Substitutions in a nanobody designed against VacJ

The target is the bacterial protein VacJ, possibly a single domain of it. The site is a mostly helical surface where hydrophobic side chains lie among charged ones.

Target sequence: MVNRGLVLVIAKEPFREWLNSLPDPCDMTLEEINEDSTAYLLPEFEDDKQRDRVLGKFYEMIFEEKLADWWTREEDWPRKRDLRTFKKWFDLQFHSVVEDLAGGLLVDD

Starting nanobody sequence: QVQLQESGGGLVQAGGSLRLSCAVSGITVSNAIMYWYRQAPGKQRELVAIINTSSLRVYADSAKGRFTISRDNTKNTVYLQMDNLKPEDTAVYYCNAFYDILDYWGQGTQVTVSS

Modelled complex:
């Protein structure tokens, strides 16, 4: 067990609508968008209050990364990127227990 | 005990520059996620910039292209370089450290931009 929590970030209809409204749209479905959703490692949280605090400190980074994954032109990003909007655009699956079966040092490339 | 002390605020004419500093003691700034917030009179506190432990930087739309967050680990200090200042940048600027799931706040420094 590692000293981290995890959140899976699953796109909802507002994200799909935004993505398909961009120039040269791909007509993506939610199923296609969510085929390999990103998991983010977070600081450990033991209860809902800690989880909400962690979310409040990380959601801006996550939102920006999700937008940049699909469209790097920031002028086309949604102007309102507050926490309420984030929760409307994404379903969040939090996990407080994360097991590292591989072991070894985690590195950033 | 963790302490954050902002400095570098003041009065500046529109188009000018200021560099804010946040001196930190009690934790190592490279192990914390560091934030700048600001609060104008009658408004809610809003994010300005983030620098995380891997030096990833995020900026509010109002700050992009004009403000730069940075960190000096040898001085245990975080900076906000503010260029091309506008009257709407007038606010109290707060340094915040997120470390071990706790928030630590400075007392704030006033920035006033005259037209």
């Amino acid at each position: 067990m590692v000293n981290r929590g995890l959140v899976l970030v699953i796109a909802k209809e507002p994200f799909r609508e935004w993505l398909n409204s961009l120039p040269d749209p791909c007509d993506m479905t939610l199923e296609e968008i969510n085929e390999d959703s990103t998991a983010y490692l977070l600081p450990e949280f033991e209860d809902d209050k800690q989880r909400d605090r962690v979310l409040g400190k990380f959601y801006e980074m996550i939102f920006e990364e999700k937008l940049a994954d699909w469209w790097t032109r920031e002028e086309d990003w949604p102007r309102k990127r507050d926490l309420r909007t984030f929760k409307k655009w994404f379903d969040l699956q939090f996990h407080s227990v994360v097991e590292d079966l591989a072991g070894g040092l985690l590195v950033d490339d | 005990q963790v302490q954050l002390q902002e400095s570098g605020g003041g009065l500046v004419q529109a188009g000018g520059s200021l560099r804010l500093s946040c001196a930190v003691s009690g934790i190592t700034v490279s192990n914390a996620i560091m934030y700048w917030y600001r609060q104008a009179p009658g408004k809610q506190r809003e994010l300005v910039a983030i620098i995380n432990t891997s030096s990833l930087r995020v900026y509010a739309d109002s700050a992009k292209g004009r403000f730069t967050i940075s960190r000096d680990n040898t001085k245990n200090t975080v900076y906000l370089q503010m260029d091309n200042l506008k009257p709407e940048d007038t606010a109290v600027y707060y340094c915040n450290a997120f470390y071990d799931i706790l928030d630590y706040w400075g007392q704030g420094t006033q920035v006033t931009v005259s037209s």

Numbering is sequential along each chain and follows no antibody scheme. In the starting model, the binder's CDR loops meet target Q50, R53, V54, K57, F58, E60, M61 and E64, while its framework also reaches target loop residues E74 and R81. All structures and outcomes here are predictions, with no measured affinities behind them.

1. I101Y, in CDR3, ranks lower than the starting design. Binder I101 rests against target Q50 and makes a backbone hydrogen bond to target R53. With tyrosine, the binder cannot be placed reliably, perhaps because the ring is too bulky for this spot. The start remains the running best.

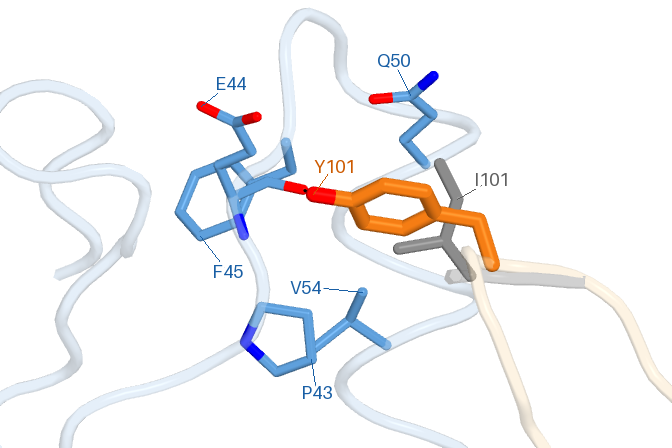
Binder I101Y, with the old side chain in gray, the new one in orange, and target P43, E44, F45, Q50 and V54 in blue. Only one of the repeated predictions is pictured each time, with dashes for its possible hydrogen bonds; the text goes by what most predictions agree on, which may be fewer bonds.

2. With I33V, in CDR1, predicted affinity increases greatly. Isoleucine touches target F58 and M61, whereas valine, one carbon smaller, touches only F58. The shorter side chain may let its neighbours settle more comfortably against the helix, although the contacts alone do not explain so large a gain. This variant becomes the running best.

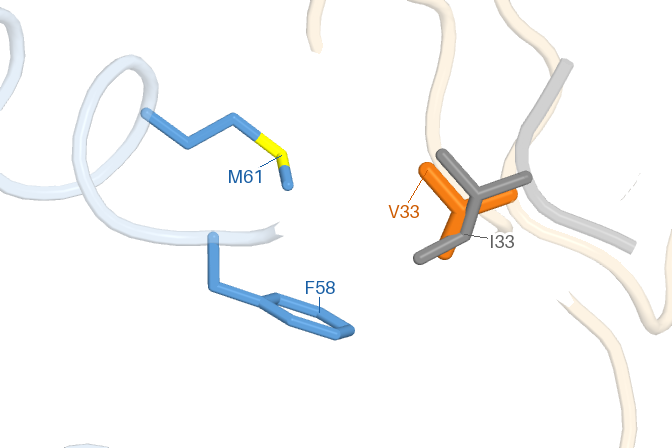
Binder I33V beside target F58 and M61.

3. Y35F, in CDR1, makes the modelled interaction weaker. Tyrosine lies against target K57 and hydrogen bonds to its backbone; phenylalanine touches target K57 and F58 but lacks the hydroxyl for that bond. Binder I50 also loses target E60, binder N52 and L56 lose target M61, and binder D61 comes near the like charges of target E64 and E74. The hydroxyl may therefore help align the wider interface, and Y35 stays.

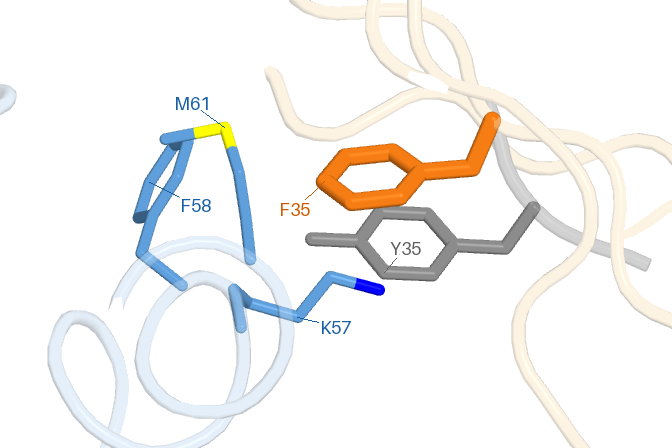
Binder Y35F with target K57, F58 and M61.

4. The predicted effect of F98Y, in CDR3, is strongly negative. Binder F98 sits among target R53, V54, K57 and F58, and the tyrosine variant has no dependable binding geometry. A likely reason is that this pocket, lined by hydrophobic residues and the carbon stems of basic ones, has no room or partner for a hydroxyl.

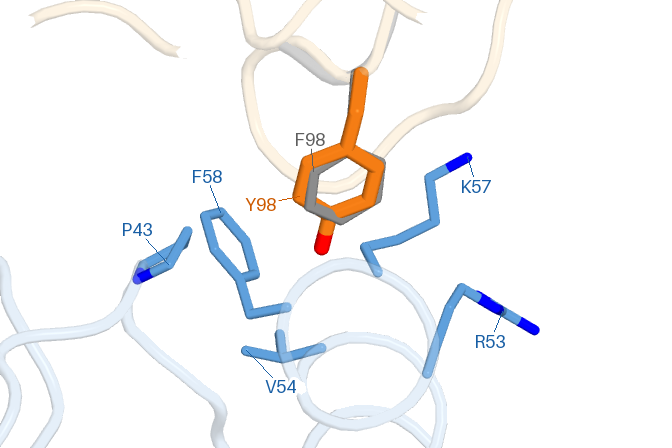
Binder F98Y among target P43, R53, V54, K57 and F58.

5. S54K, in CDR2, comes out far behind in the prediction. In the running best, the serine hydrogen bonds to target D108. Lysine could in principle pair with that acid, yet the arrangement of the complex becomes uncertain. Its long side chain may overshoot a partner that serine reaches comfortably.

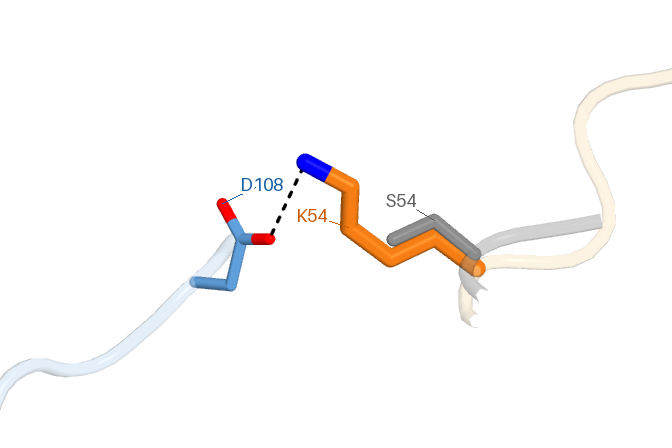
Binder S54K next to target D108.

6. N52I, also in CDR2, ranks far lower. Asparagine contacts target M61, while the isoleucine variant finds no convincing position on the target. Although methionine generally suits a hydrophobic neighbour, branching close to the backbone may crowd this loop, or the loop may need the polar amide to hold its shape.

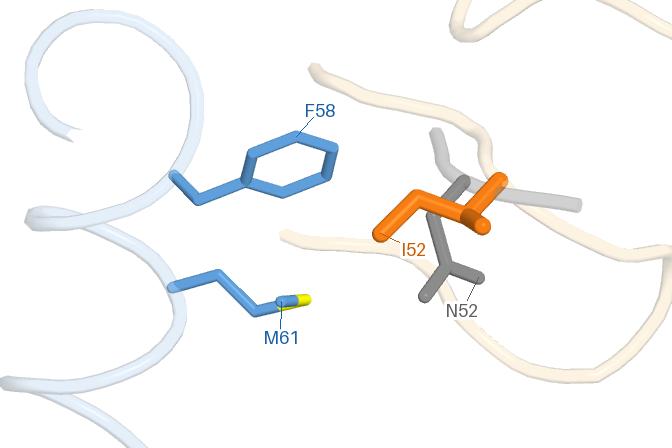
Binder N52I near target F58 and M61.

7. With I101G, predicted affinity decreases sharply. Glycine removes the CDR3 side chain that meets target Q50, and the binder's placement is too uncertain to tell whether the backbone bond to target R53 survives. Both lost surface contact and a more flexible loop could contribute.

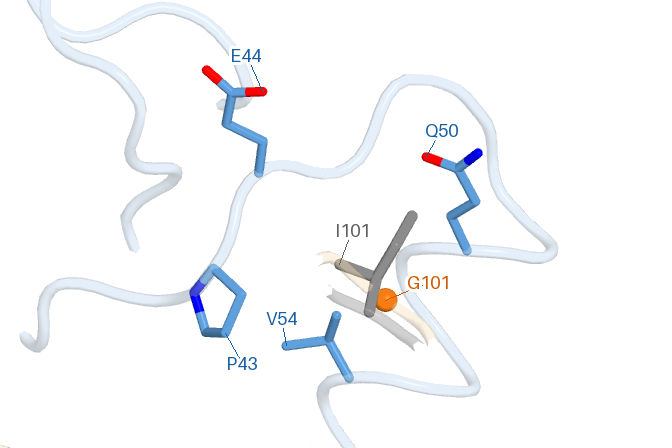
Binder I101G with target P43, E44, Q50 and V54.

8. The modelled interaction gets much weaker with Y35E. The substitution removes the CDR1 ring that lies along target K57 and the hydroxyl that bonds to its backbone. Glutamate might be expected to attract the lysine, but no reliable complex emerges. Read alongside Y35F, this suggests that ring and hydroxyl both matter.

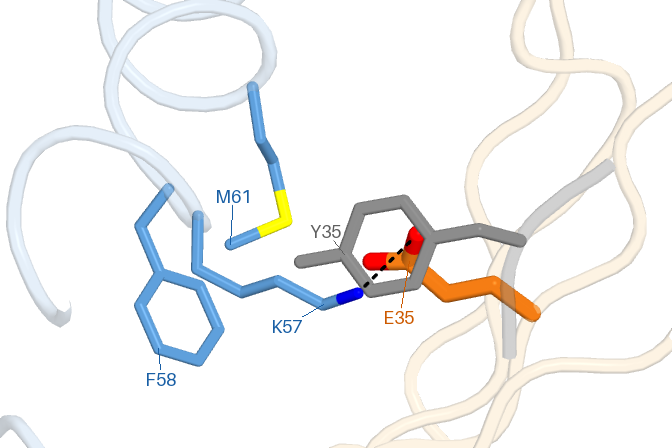
Binder Y35E beside target K57, F58 and M61.

9. F98R ranks far below the running best. The CDR3 ring that contacts target V54 and F58 is gone, and the model gives no trustworthy binding mode. Arginine would also bring positive charge close to target R53 and K57, which probably adds to the cost.

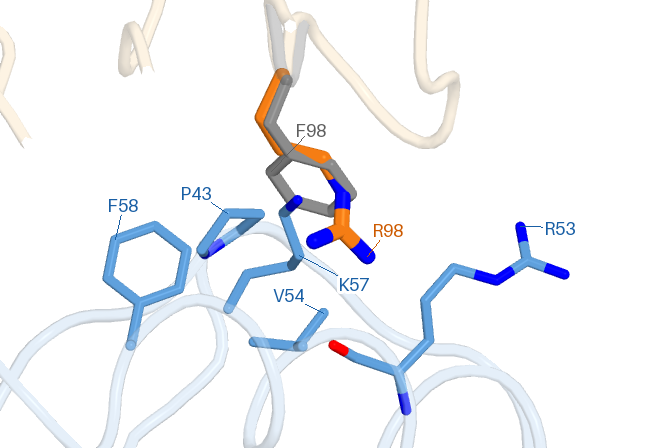
Binder F98R, overlaid on the earlier design's pose, with target P43, R53, V54, K57 and F58.

10. V58A, in CDR2, has a large negative predicted effect. Binder V58 leans on target M61 and E64, and with alanine the docking is poorly defined. A lone methyl group is probably too short to cover this stretch of the helix.

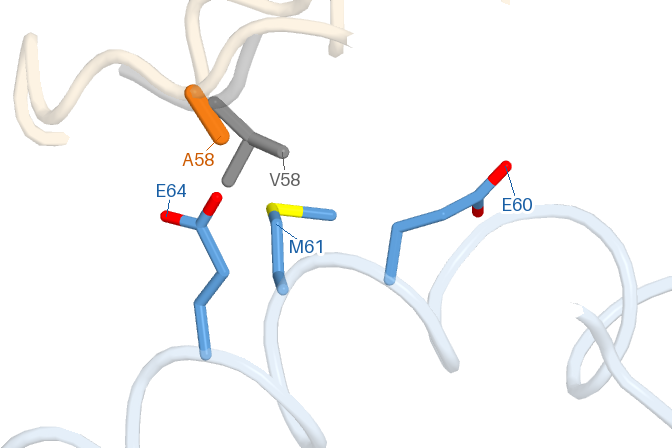
Binder V58A, overlaid on the earlier design's pose, with target E60, M61 and E64.

11. F98L comes out far behind the running best in the prediction. Leucine keeps this CDR3 position hydrophobic, but the variant has no clear placement. The fit among target R53, V54, K57 and F58 seems to depend on the broad, flat ring of phenylalanine as well as its hydrophobicity.

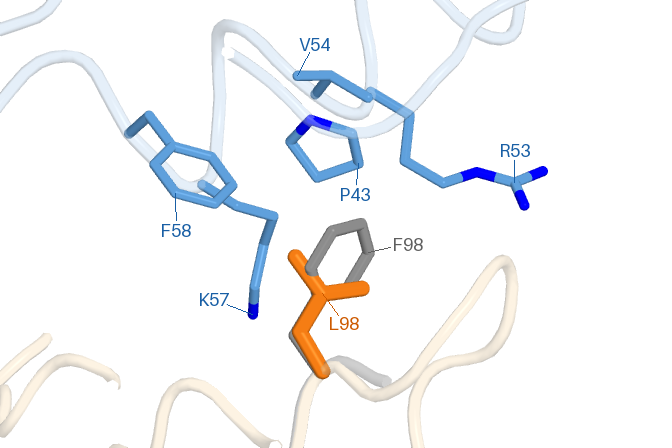
Binder F98L, laid onto the earlier design's pose, among target P43, R53, V54, K57 and F58.

12. Predicted affinity decreases with L56I, in CDR2. Leucine touches target M61, whereas isoleucine keeps no consistent contact with the target. The two are the same size, so moving the branch nearer the backbone plausibly draws the side chain away from the methionine. Binder L56 is retained.

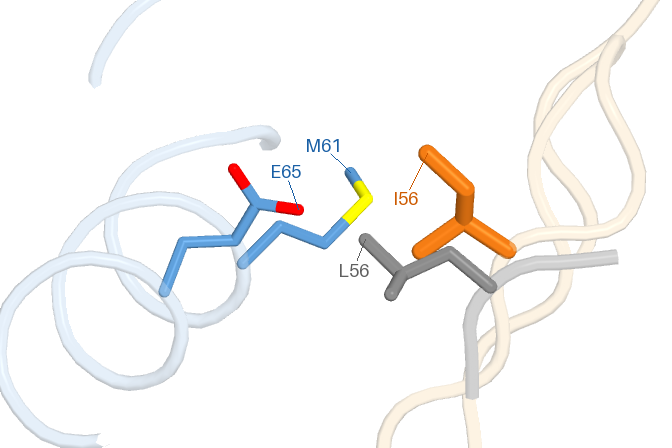
Binder L56I near target M61 and E65.

13. F98D makes the modelled interaction far weaker. Aspartate offers a negative charge to target R53 and K57 but gives up the ring that contacts them and target V54 and F58. The complex cannot be modelled with confidence, suggesting that complementary charge does not make up for an unfilled pocket.

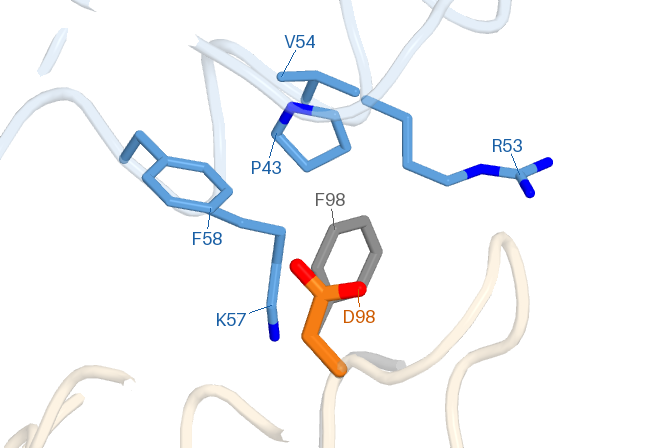
Binder F98D, superimposed on the earlier design's pose, with target P43, R53, V54, K57 and F58.

14. For F98I, the predicted effect is strongly negative. The contacts of phenylalanine with the target helix give way to an uncertain binding geometry. Like leucine, isoleucine appears unable to reproduce the shape and reach of the ring. The running best still carries I33V alone.

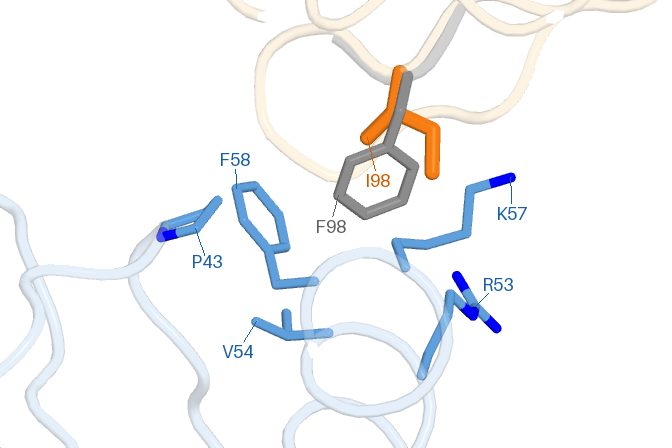
Binder F98I, laid onto the earlier design's pose, beside target P43, R53, V54, K57 and F58.

15. V58Y, in CDR2, comes out far ahead in the prediction. Tyrosine keeps the contacts of valine with target M61 and E64 and extends to target E60. Meanwhile, binder I50 loses its contact with target E60, and binder N52 loses target M61. Broader coverage of the helix by the ring probably outweighs these losses, which also fits the result with alanine. The running best now carries I33V and V58Y.

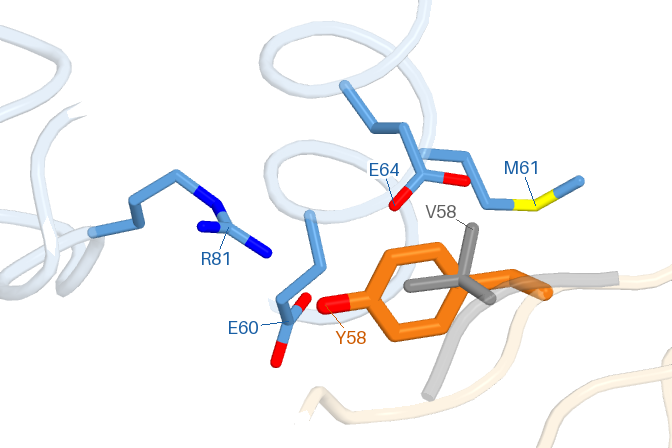
Binder V58Y with target E60, M61, E64 and R81.

16. F98D, now made alongside binder Y58, ranks far lower than the running best. This time the contacts can be read: aspartate forms salt bridges with target R53 and K57 and touches target P43, but no longer reaches target V54 or F58. Binder Y35 and I50 pick up target F58 as binder V33 loses it, and binder Y58 gains a hydrogen bond to target E64. Binder Y35 and Y37 both lose their hydrogen bonds to target K57. The new interactions apparently cannot repay the missing ring and the disturbed bonding around that lysine.

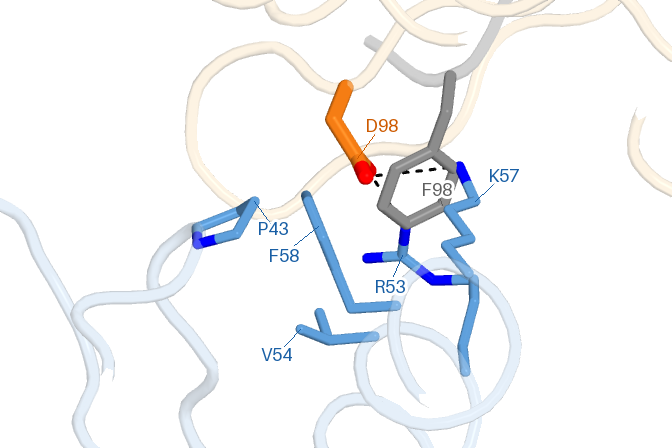
Binder F98D among target P43, R53, V54, K57 and F58.

17. I101L leaves predicted affinity essentially unchanged. In the running best, this CDR3 isoleucine touches target P43 and Q50. Leucine keeps Q50, gives up P43 and makes a backbone hydrogen bond to target R53. The exchange seems roughly even, and I101 is kept.

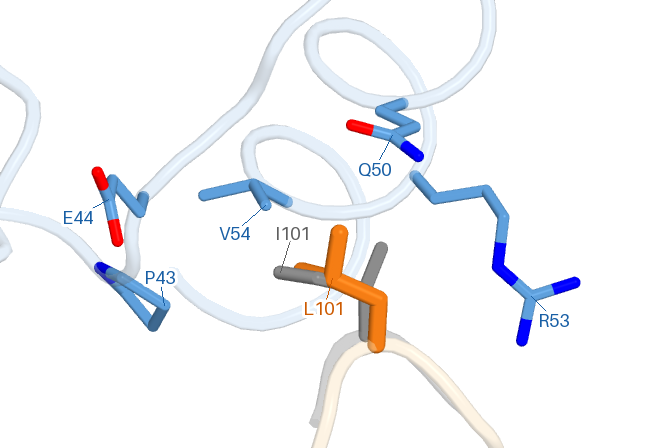
Binder I101L with target P43, E44, Q50, R53 and V54.

The best design overall carries I33V and V58Y. It ranks far higher than the start, and its interface is predicted with confidence.

Final nanobody sequence: QVQLQESGGGLVQAGGSLRLSCAVSGITVSNAVMYWYRQAPGKQRELVAIINTSSLRYYADSAKGRFTISRDNTKNTVYLQMDNLKPEDTAVYYCNAFYDILDYWGQGTQVTVSS

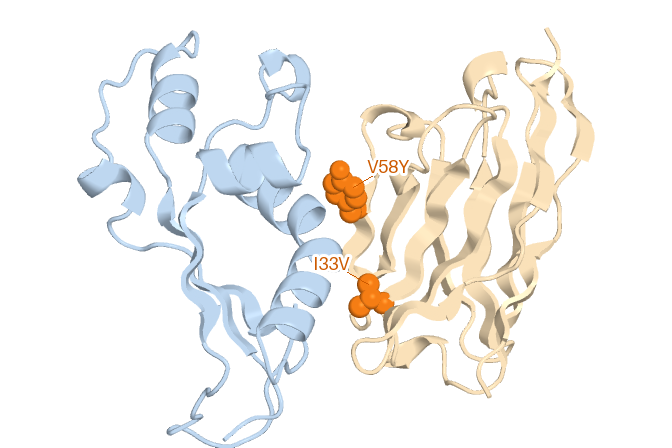
The whole final complex, with the target in pale blue, the binder in pale orange, and the side chains changed by I33V and V58Y as orange spheres.

The predictions favor a binder built around target K57 and the hydrophobic surface of target V54, F58 and M61. Binder position 98 needs phenylalanine, since every aromatic, aliphatic or charged replacement tried ranks far lower. Position 35 favors tyrosine, whose ring and hydroxyl both engage target K57. Binder Y37, N96 and D103 add polar bonds to that lysine, while framework D61 pairs with target R81 and framework K64 with target E64 and E74, though no variant tests these positions.

Around target F58 and M61, the preferred shape differs by binder position: a compact valine at 33, leucine at 56 and a large tyrosine ring at 58. Binder 101 accepts a medium aliphatic side chain, either isoleucine or leucine, and the small polar N52 and S54 fare much better than the replacements tried. The models argue against shrinking binder 58, placing glycine or tyrosine at 101, and adding a charge at 35, 54 or 98 simply because the target has an opposite charge nearby.